# Designing an antibody against a bacterial RNA methyltransferase

The target is a bacterial RNA methyltransferase, or possibly one domain of it. The binding site combines methionine-rich strands with loops bearing charged residues.

Target sequence: MAFDEELAARVRRYFQRKEVAFDEKRMMGGLCFMVDEKMCLGVSEDRLMVRLDSTDVVKLVDRPGAAPMDFTDRPMKGFFWVYKEGISTSKDLTFWIEKALAFNLFAKASKKKKKPSK

The binder is an antibody Fv, numbered sequentially along each chain.

Starting heavy and light chains: VH: QVQLQQSGPRLVRPSQTLSLTCAISGDSVGDEYLNWSWIRQSPSRGLEWLGRTYYDTDWKNDYAVSVKSRITVNPDTSRNQFTLQLNSVTPEDTALYYCARSDVFFGVFDIWGQGTLVTVSS VL: QSALTQPASVSGSPGQSITISCTGTSSDVGNLKYLSWYQQHPDKAPKVLLYEVTRRPSGVSSRFSGSKSGNTASLTISGLQAEDQADYHCSSYLNNGQLVFGGGTKLTVL

A model of the two together, with the target as the first chain:
């Protein structure tokens, strides 16, 4: 499976309980949760992909299971992996979901951006 | 759902410019999380990544060192496509050319065009 | 030669396991953390088998597995089947961001 169904269900249940409107978008390597037409967070296998402000990335790198997204193709600013160690309890998962939701208020919407043209 | 359809001439003379087009359906060429690449394949060199275009705040390109002086990859948002131009071709540019999509999170080519065999000869 | 070296060919019998190696040949290759594997049947475009050394996209059989030790990544195919007869390519990024492919390995199922 490209993503852990139970981890995705935990995220989905949290969004539903908090009445967060979201859409799900499948990716080759996982599932993305879109909030206000902006990428909010995702699930890839048993790890969480979290979109954060860049200052939060620096502050949170030492939390259990946390790792910067250091893909060498072209790294996306503000994206962060959280592995199983960091999301095993409801409290731990809630921490990361709430960080992602807080940044989502200020993130740019991919669908609503000005068209890229010269 | 997502499909890449290639077009362009199959025979090009030495010293001329090789030009290919890749039309995209099911995605937007301007999607900020996607990269649009050209990759070629020949018996002697195998698979070679040539370059890509992508949108990140503005349009950007990355090119393979081996062709950097001769290559241009351009998006066309109005037609939802991207193109390859490879200048000053020689017979060593004879290859099967593919366009391919990848995303920024996983970095692999998950959607490929059908391939275009381009022969460079007199 | 490519910065990634693969054996030119490997073979195995149905039901067996085989392993294809992909070795970084210079310091430019880095640690292979983002090494990928592609399967290519004749007259077809390559198809992703694995990414990030070990991770499997949706729809790829669990018979395909990956590993890495030092400068060498390995693709293992268990329970070998006739349809596994194909070319296999590894791919990775150099330290400067350039994308490279290995030379390819032809798998023959005997």

At the start, heavy Phe105 and Phe106 lie against the target's methionines, while both chains meet the target loop from Asp70 to Arg74. All structures and binding effects described here are computed predictions, not laboratory measurements.

1. Say we engineer heavy Phe105Arg and light Tyr34Phe into the starting design. Is the prediction a gain, a loss, or no real change in binding? Result: a gain. Heavy Arg105 still touches target Met39 and Met49, though it covers less of the patch than phenylalanine does. Without its hydroxyl, light residue 34 loses a hydrogen bond to target Asp70 but stays against it, trading target Phe71 for Thr72. These contacts do not readily explain the improvement. Both substitutions enter the running best.

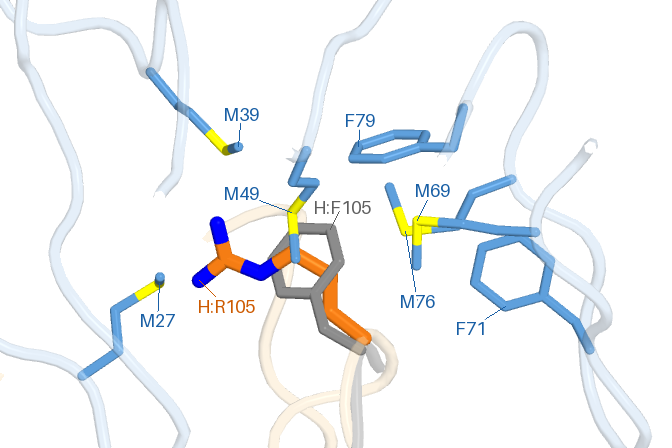
Heavy Phe105Arg near target Met39 and Met49, with the old side chain gray, the new one orange and target residues blue. These views use one predicted model apiece and draw its polar contacts as dashes; some don't hold up in repeat predictions, and the text doesn't count them.

2. Is predicted binding increased, decreased, or unchanged by heavy Asp31Glu and heavy Phe106Asp? Result: greatly decreased. The variant cannot be placed reliably on the target. In the running best, heavy Asp31 only grazes target Lys25, whereas heavy Phe106 covers target Met27, Met28, Gly29 and Met49. Putting a carboxylate on that nonpolar surface is the likelier cause. Neither substitution is kept.

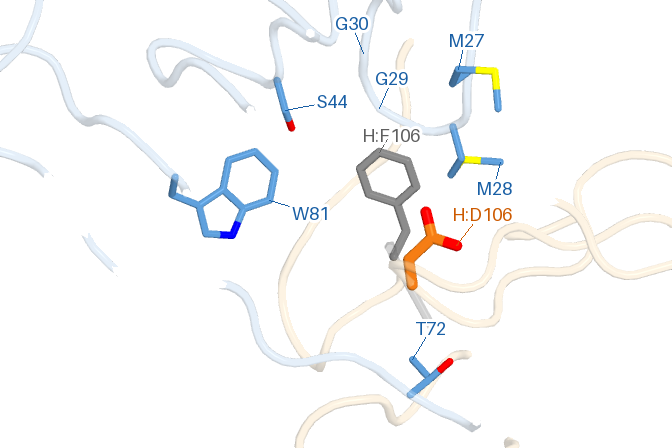
Heavy Phe106Asp beside target Met27, Met28 and Gly29.

3. What is the expected affinity change for light Phe34Arg with light Arg55Glu? Result: a large decrease. No dependable bound structure emerges. Light Phe34 had rested on target Asp70 and Thr72, and light Arg55 had formed a salt bridge with target Glu45. Reversing that charge could repel Glu45, even though it removes a like charge near target Arg47, but either substitution may be responsible. Both are dropped.

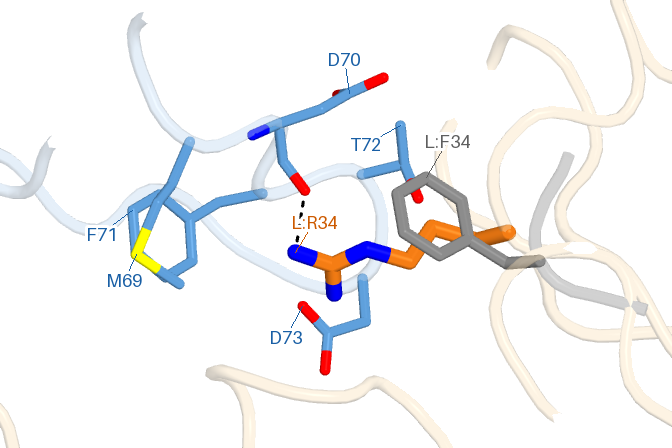
Light Phe34Arg beside target Asp70, Phe71 and Thr72.

4. Would heavy Asp31Ala and heavy Asn35Glu help or hurt the modelled interaction? Result: they hurt. Heavy residue 31 remains peripheral. Heavy Glu35 turns a hydrogen bond with target Arg74 into a salt bridge, but the binder shifts, and heavy Glu32 and Val104 lose their contacts with that arginine. The new charge pairing apparently fails to repay the disruption, and the running best stands.

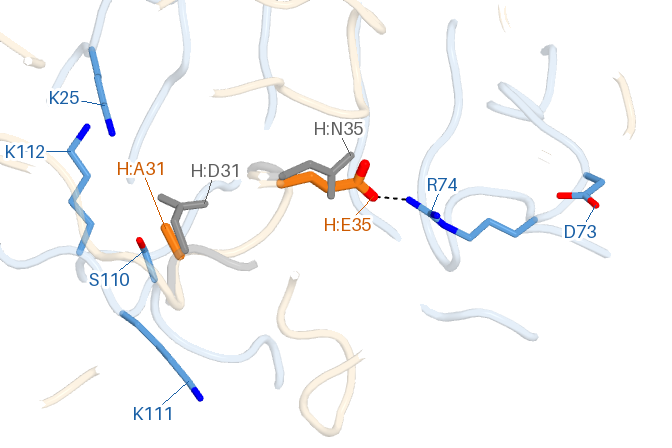
Heavy Asn35Glu and Asp31Ala with target Lys25, Arg74 and Lys112.

5. If we swap in heavy Asp27Tyr and light Lys33Arg, is the binder predicted to hold on any differently? Result: yes, its hold weakens. Heavy Tyr27 makes a hydrogen bond to target Lys25, where aspartate had no lasting contact. Light Arg33 preserves the salt bridge to target Asp70 and adds packing. The contacts look favorable and leave the decline unexplained. The pair is set aside.

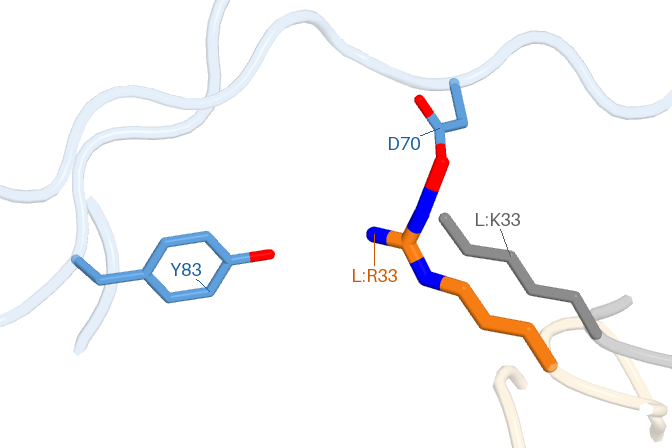
Light Lys33Arg with target Asp70 and Tyr83.

6. What do heavy Tyr33Gln and light Phe34Tyr do to computed binding? Result: they impair it. Heavy Tyr33 had covered target Met39, Met76 and Phe79 and hydrogen-bonded to target Arg51; glutamine retains only Met76. The light reversion restores the hydrogen bond to target Asp70. Losing a broad aromatic face from a nonpolar patch plausibly hurts, although the reversion may contribute. Neither carries forward.

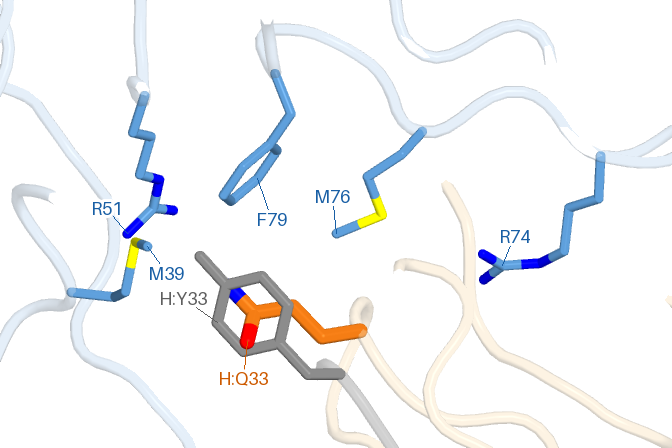
Heavy Tyr33Gln among target Met39, Arg51, Met76 and Phe79.

7. Say we introduce heavy Tyr33Phe and heavy Val104Ser. Should we expect a gain, a loss, or no real change? Result: a predicted gain. Heavy Phe33 gives up the hydrogen bond to target Arg51 but keeps the ring against target Met39, Met76 and Phe79. Where valine offered only packing, heavy Ser104 also hydrogen-bonds to target Asp73 and Arg74. A small hydroxyl side chain seems to suit this charged loop, but the credit cannot be divided. Both join the running best.

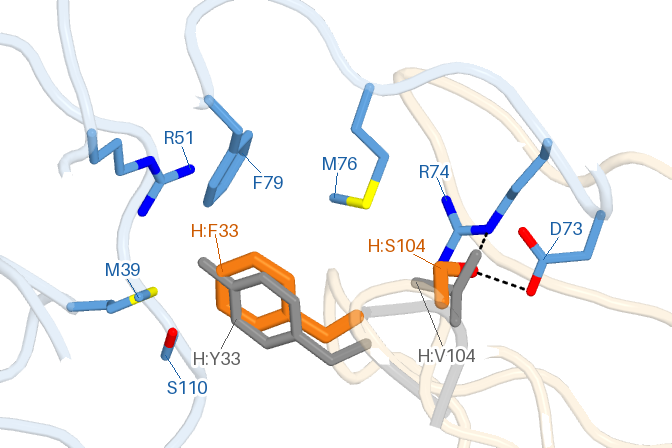
Heavy Tyr33Phe and Val104Ser with target Met39, Asp73, Arg74, Met76 and Phe79.

8. How would you classify the effect of heavy Arg105Tyr and light Ser58Ile: binding increased, decreased, or unchanged? Result: predicted binding is sharply decreased. The binder moves, taking heavy residue 105 from target Met27, Met39 and Met49 to target Thr94 and Phe95. Hydrogen bonds to target Asp73 and Arg74 disappear. Light residue 58 makes only glancing contact either way, which casts suspicion on the tyrosine, although the similar phenylalanine fitted the original site. The variant is discarded.

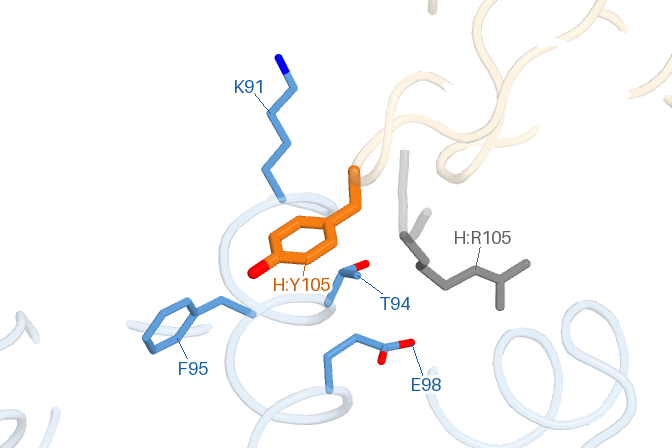
Heavy Arg105Tyr near target Thr94 and Phe95, with the old binder laid onto the new pose.

9. What affinity change is expected from heavy Arg52Lys and heavy Ser104Asp? Result: a decrease. Heavy Arg52 had leaned on target Asp73 and hydrogen-bonded to its backbone, while lysine finds no stable partner. Heavy Asp104 forms a salt bridge with target Arg74 but loses serine's bond to Asp73. Both substitutions thus loosen contact with Asp73, which may explain the result. The running best is unchanged.

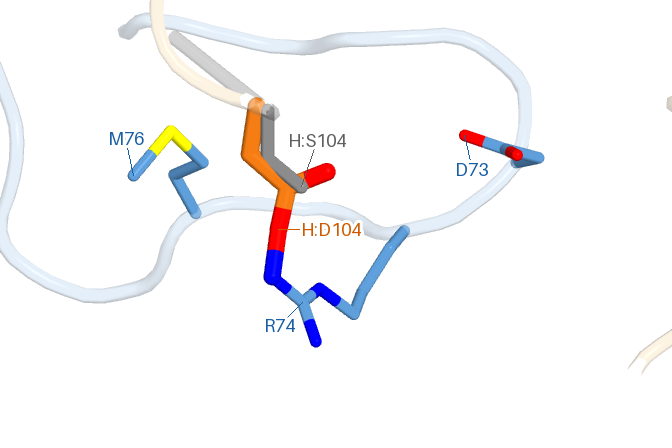
Heavy Ser104Asp beside target Asp73, Arg74 and Met76.

10. Would heavy Glu32Asp and heavy Arg105Asp help or hurt the interaction? Result: they are predicted to hurt badly. The variant has no trustworthy placement, so only the old contacts offer clues. Shortening heavy Glu32 may break its salt bridge to target Arg51. At heavy 105, aspartate lacks the long hydrocarbon stem with which arginine can lie against target Met27, Met39 and Met49. Neither is retained.

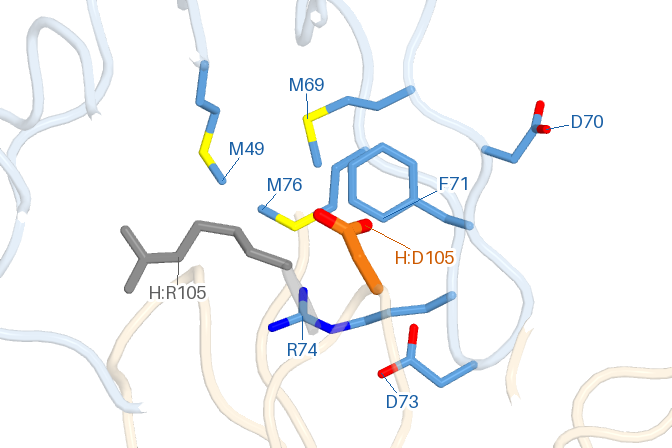
Heavy Arg105Asp near target Met49, Met69 and Met76, with the variant laid onto the earlier design's pose.

11. If we swap in heavy Ser104Asn and light Phe34His, does the binder hold the target any differently? Result: not really; predicted binding is about the same. Heavy Asn104 loses the bond to target Asp73 but hydrogen-bonds to the backbone of target Arg74. Light His34 stays against target Asp70 and Thr72 and adds hydrogen bonding to Asp70. Each may be tolerated, or their effects may cancel. The running best keeps serine and phenylalanine.

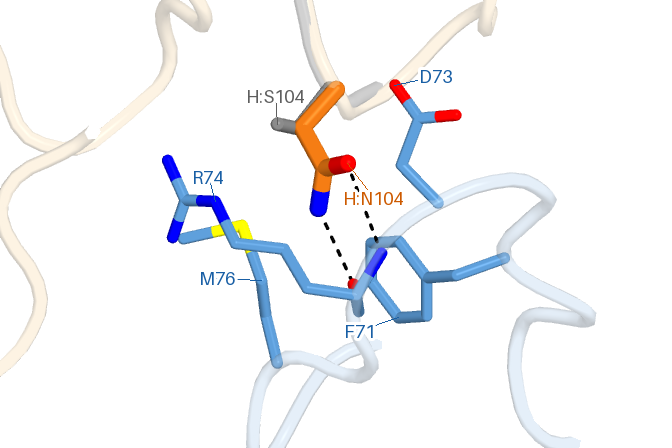
Heavy Ser104Asn with target Asp73, Arg74 and Met76.

12. What do heavy Val108Thr and light Gln98His do to modelled binding? Result: they enhance it. Threonine is close to valine in shape and touches target Met28 just as valine does. Light residue 98 has no persistent target contact before or after. The contacts do not account for the gain, which might arise indirectly through loop shape. Both are carried into the running best.

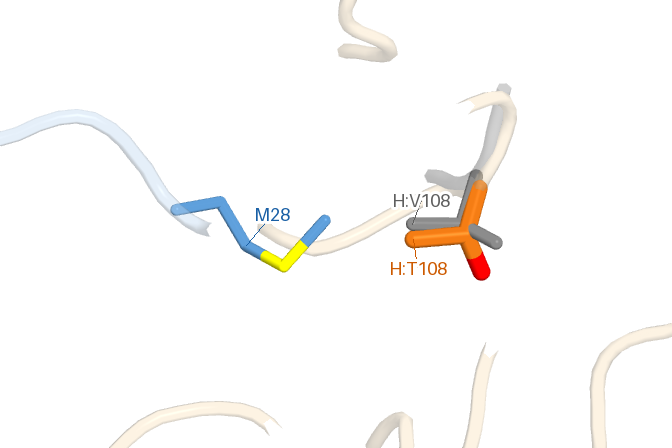
Heavy Val108Thr next to target Met28.

13. Say we build in heavy Ser104Leu and light Lys33Thr. Gain, loss, or no real change in predicted binding? Result: a loss. Heavy Leu104 rests on target Arg74 and Met76 but forfeits serine's hydrogen bonds to target Thr72, Asp73 and Arg74. Light Thr33, short and neutral, loses the salt bridge to target Asp70. Either loss of polar contact could matter, and both substitutions are left behind.

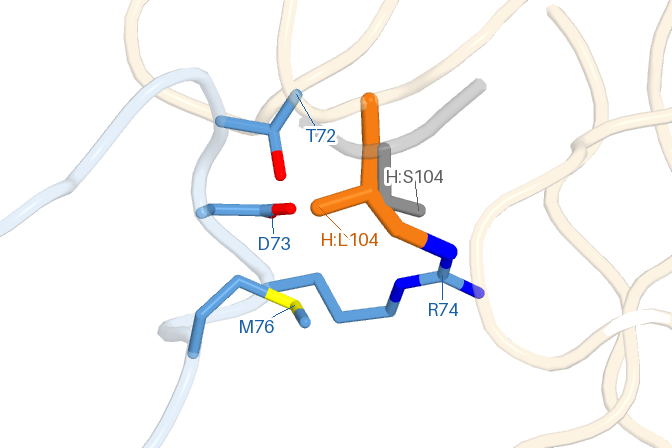
Heavy Ser104Leu among target Thr72, Asp73, Arg74 and Met76.

14. What is the expected affinity change for heavy Asp110Glu with light Tyr93Asp? Result: a large decrease. Heavy residue 110 touches target Met28 in both forms. Light Asp93 replaces ring packing on target Thr72 and Asp73 with a hydrogen bond to Thr72, while heavy Asn35 and Ser104 lose their bonds to Asp73. Although heavy Arg52 gains a salt bridge there, exchanging a ring for an acid near target Asp73 probably costs more. The running best stays.

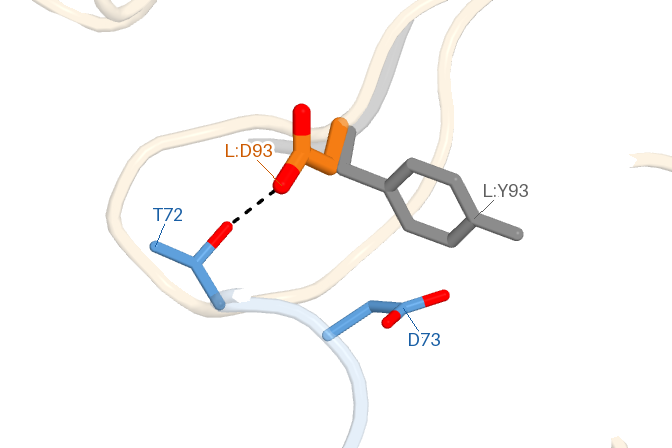
Light Tyr93Asp beside target Thr72 and Asp73.

The overall best is variant 12, predicted to bind far better than the start. It carries heavy Tyr33Phe, Val104Ser, Phe105Arg and Val108Thr, with light Tyr34Phe and Gln98His.

Final heavy and light chains: VH: QVQLQQSGPRLVRPSQTLSLTCAISGDSVGDEFLNWSWIRQSPSRGLEWLGRTYYDTDWKNDYAVSVKSRITVNPDTSRNQFTLQLNSVTPEDTALYYCARSDSRFGTFDIWGQGTLVTVSS VL: QSALTQPASVSGSPGQSITISCTGTSSDVGNLKFLSWYQQHPDKAPKVLLYEVTRRPSGVSSRFSGSKSGNTASLTISGLQAEDQADYHCSSYLNNGHLVFGGGTKLTVL

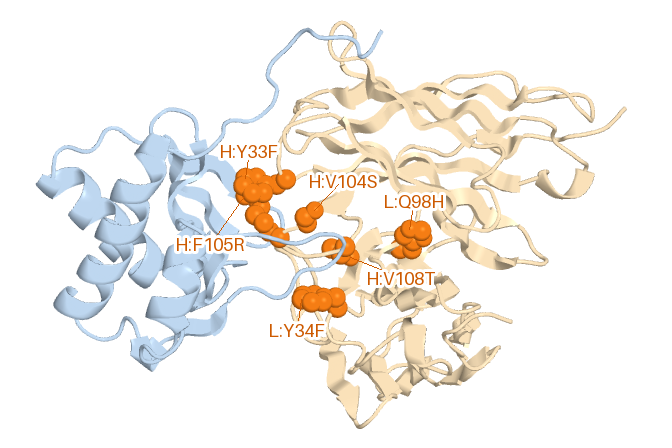
The whole final complex, with the target pale blue, the binder pale orange and side chains that differ from the start as orange spheres.

What does this target want from a binder? Because the substitutions come in pairs, preferences at single positions are inferences. Over the methionine-rich surface, the predictions favor broad or long side chains: phenylalanine at heavy 33 and 106, and arginine at heavy 105. Threonine fits at heavy 108, beside target Met28.

Along the target loop from Asp70 to Arg74, they favor a small, neutral hydrogen-bonding residue at heavy 104, supported by heavy Asn35 and Arg52, light Lys33, and rings at light 34 and 93. Salt bridges from heavy Glu32 to target Arg51 and from light Arg55 to target Glu45 also appear worth preserving.

The predictions disfavor acids at heavy 35, 104, 105 and 106 and at light 55 and 93, as well as tyrosine at heavy 105 and arginine at light 34. An added hydrogen bond or salt bridge does not by itself promise better predicted binding, especially when neighboring contacts are lost.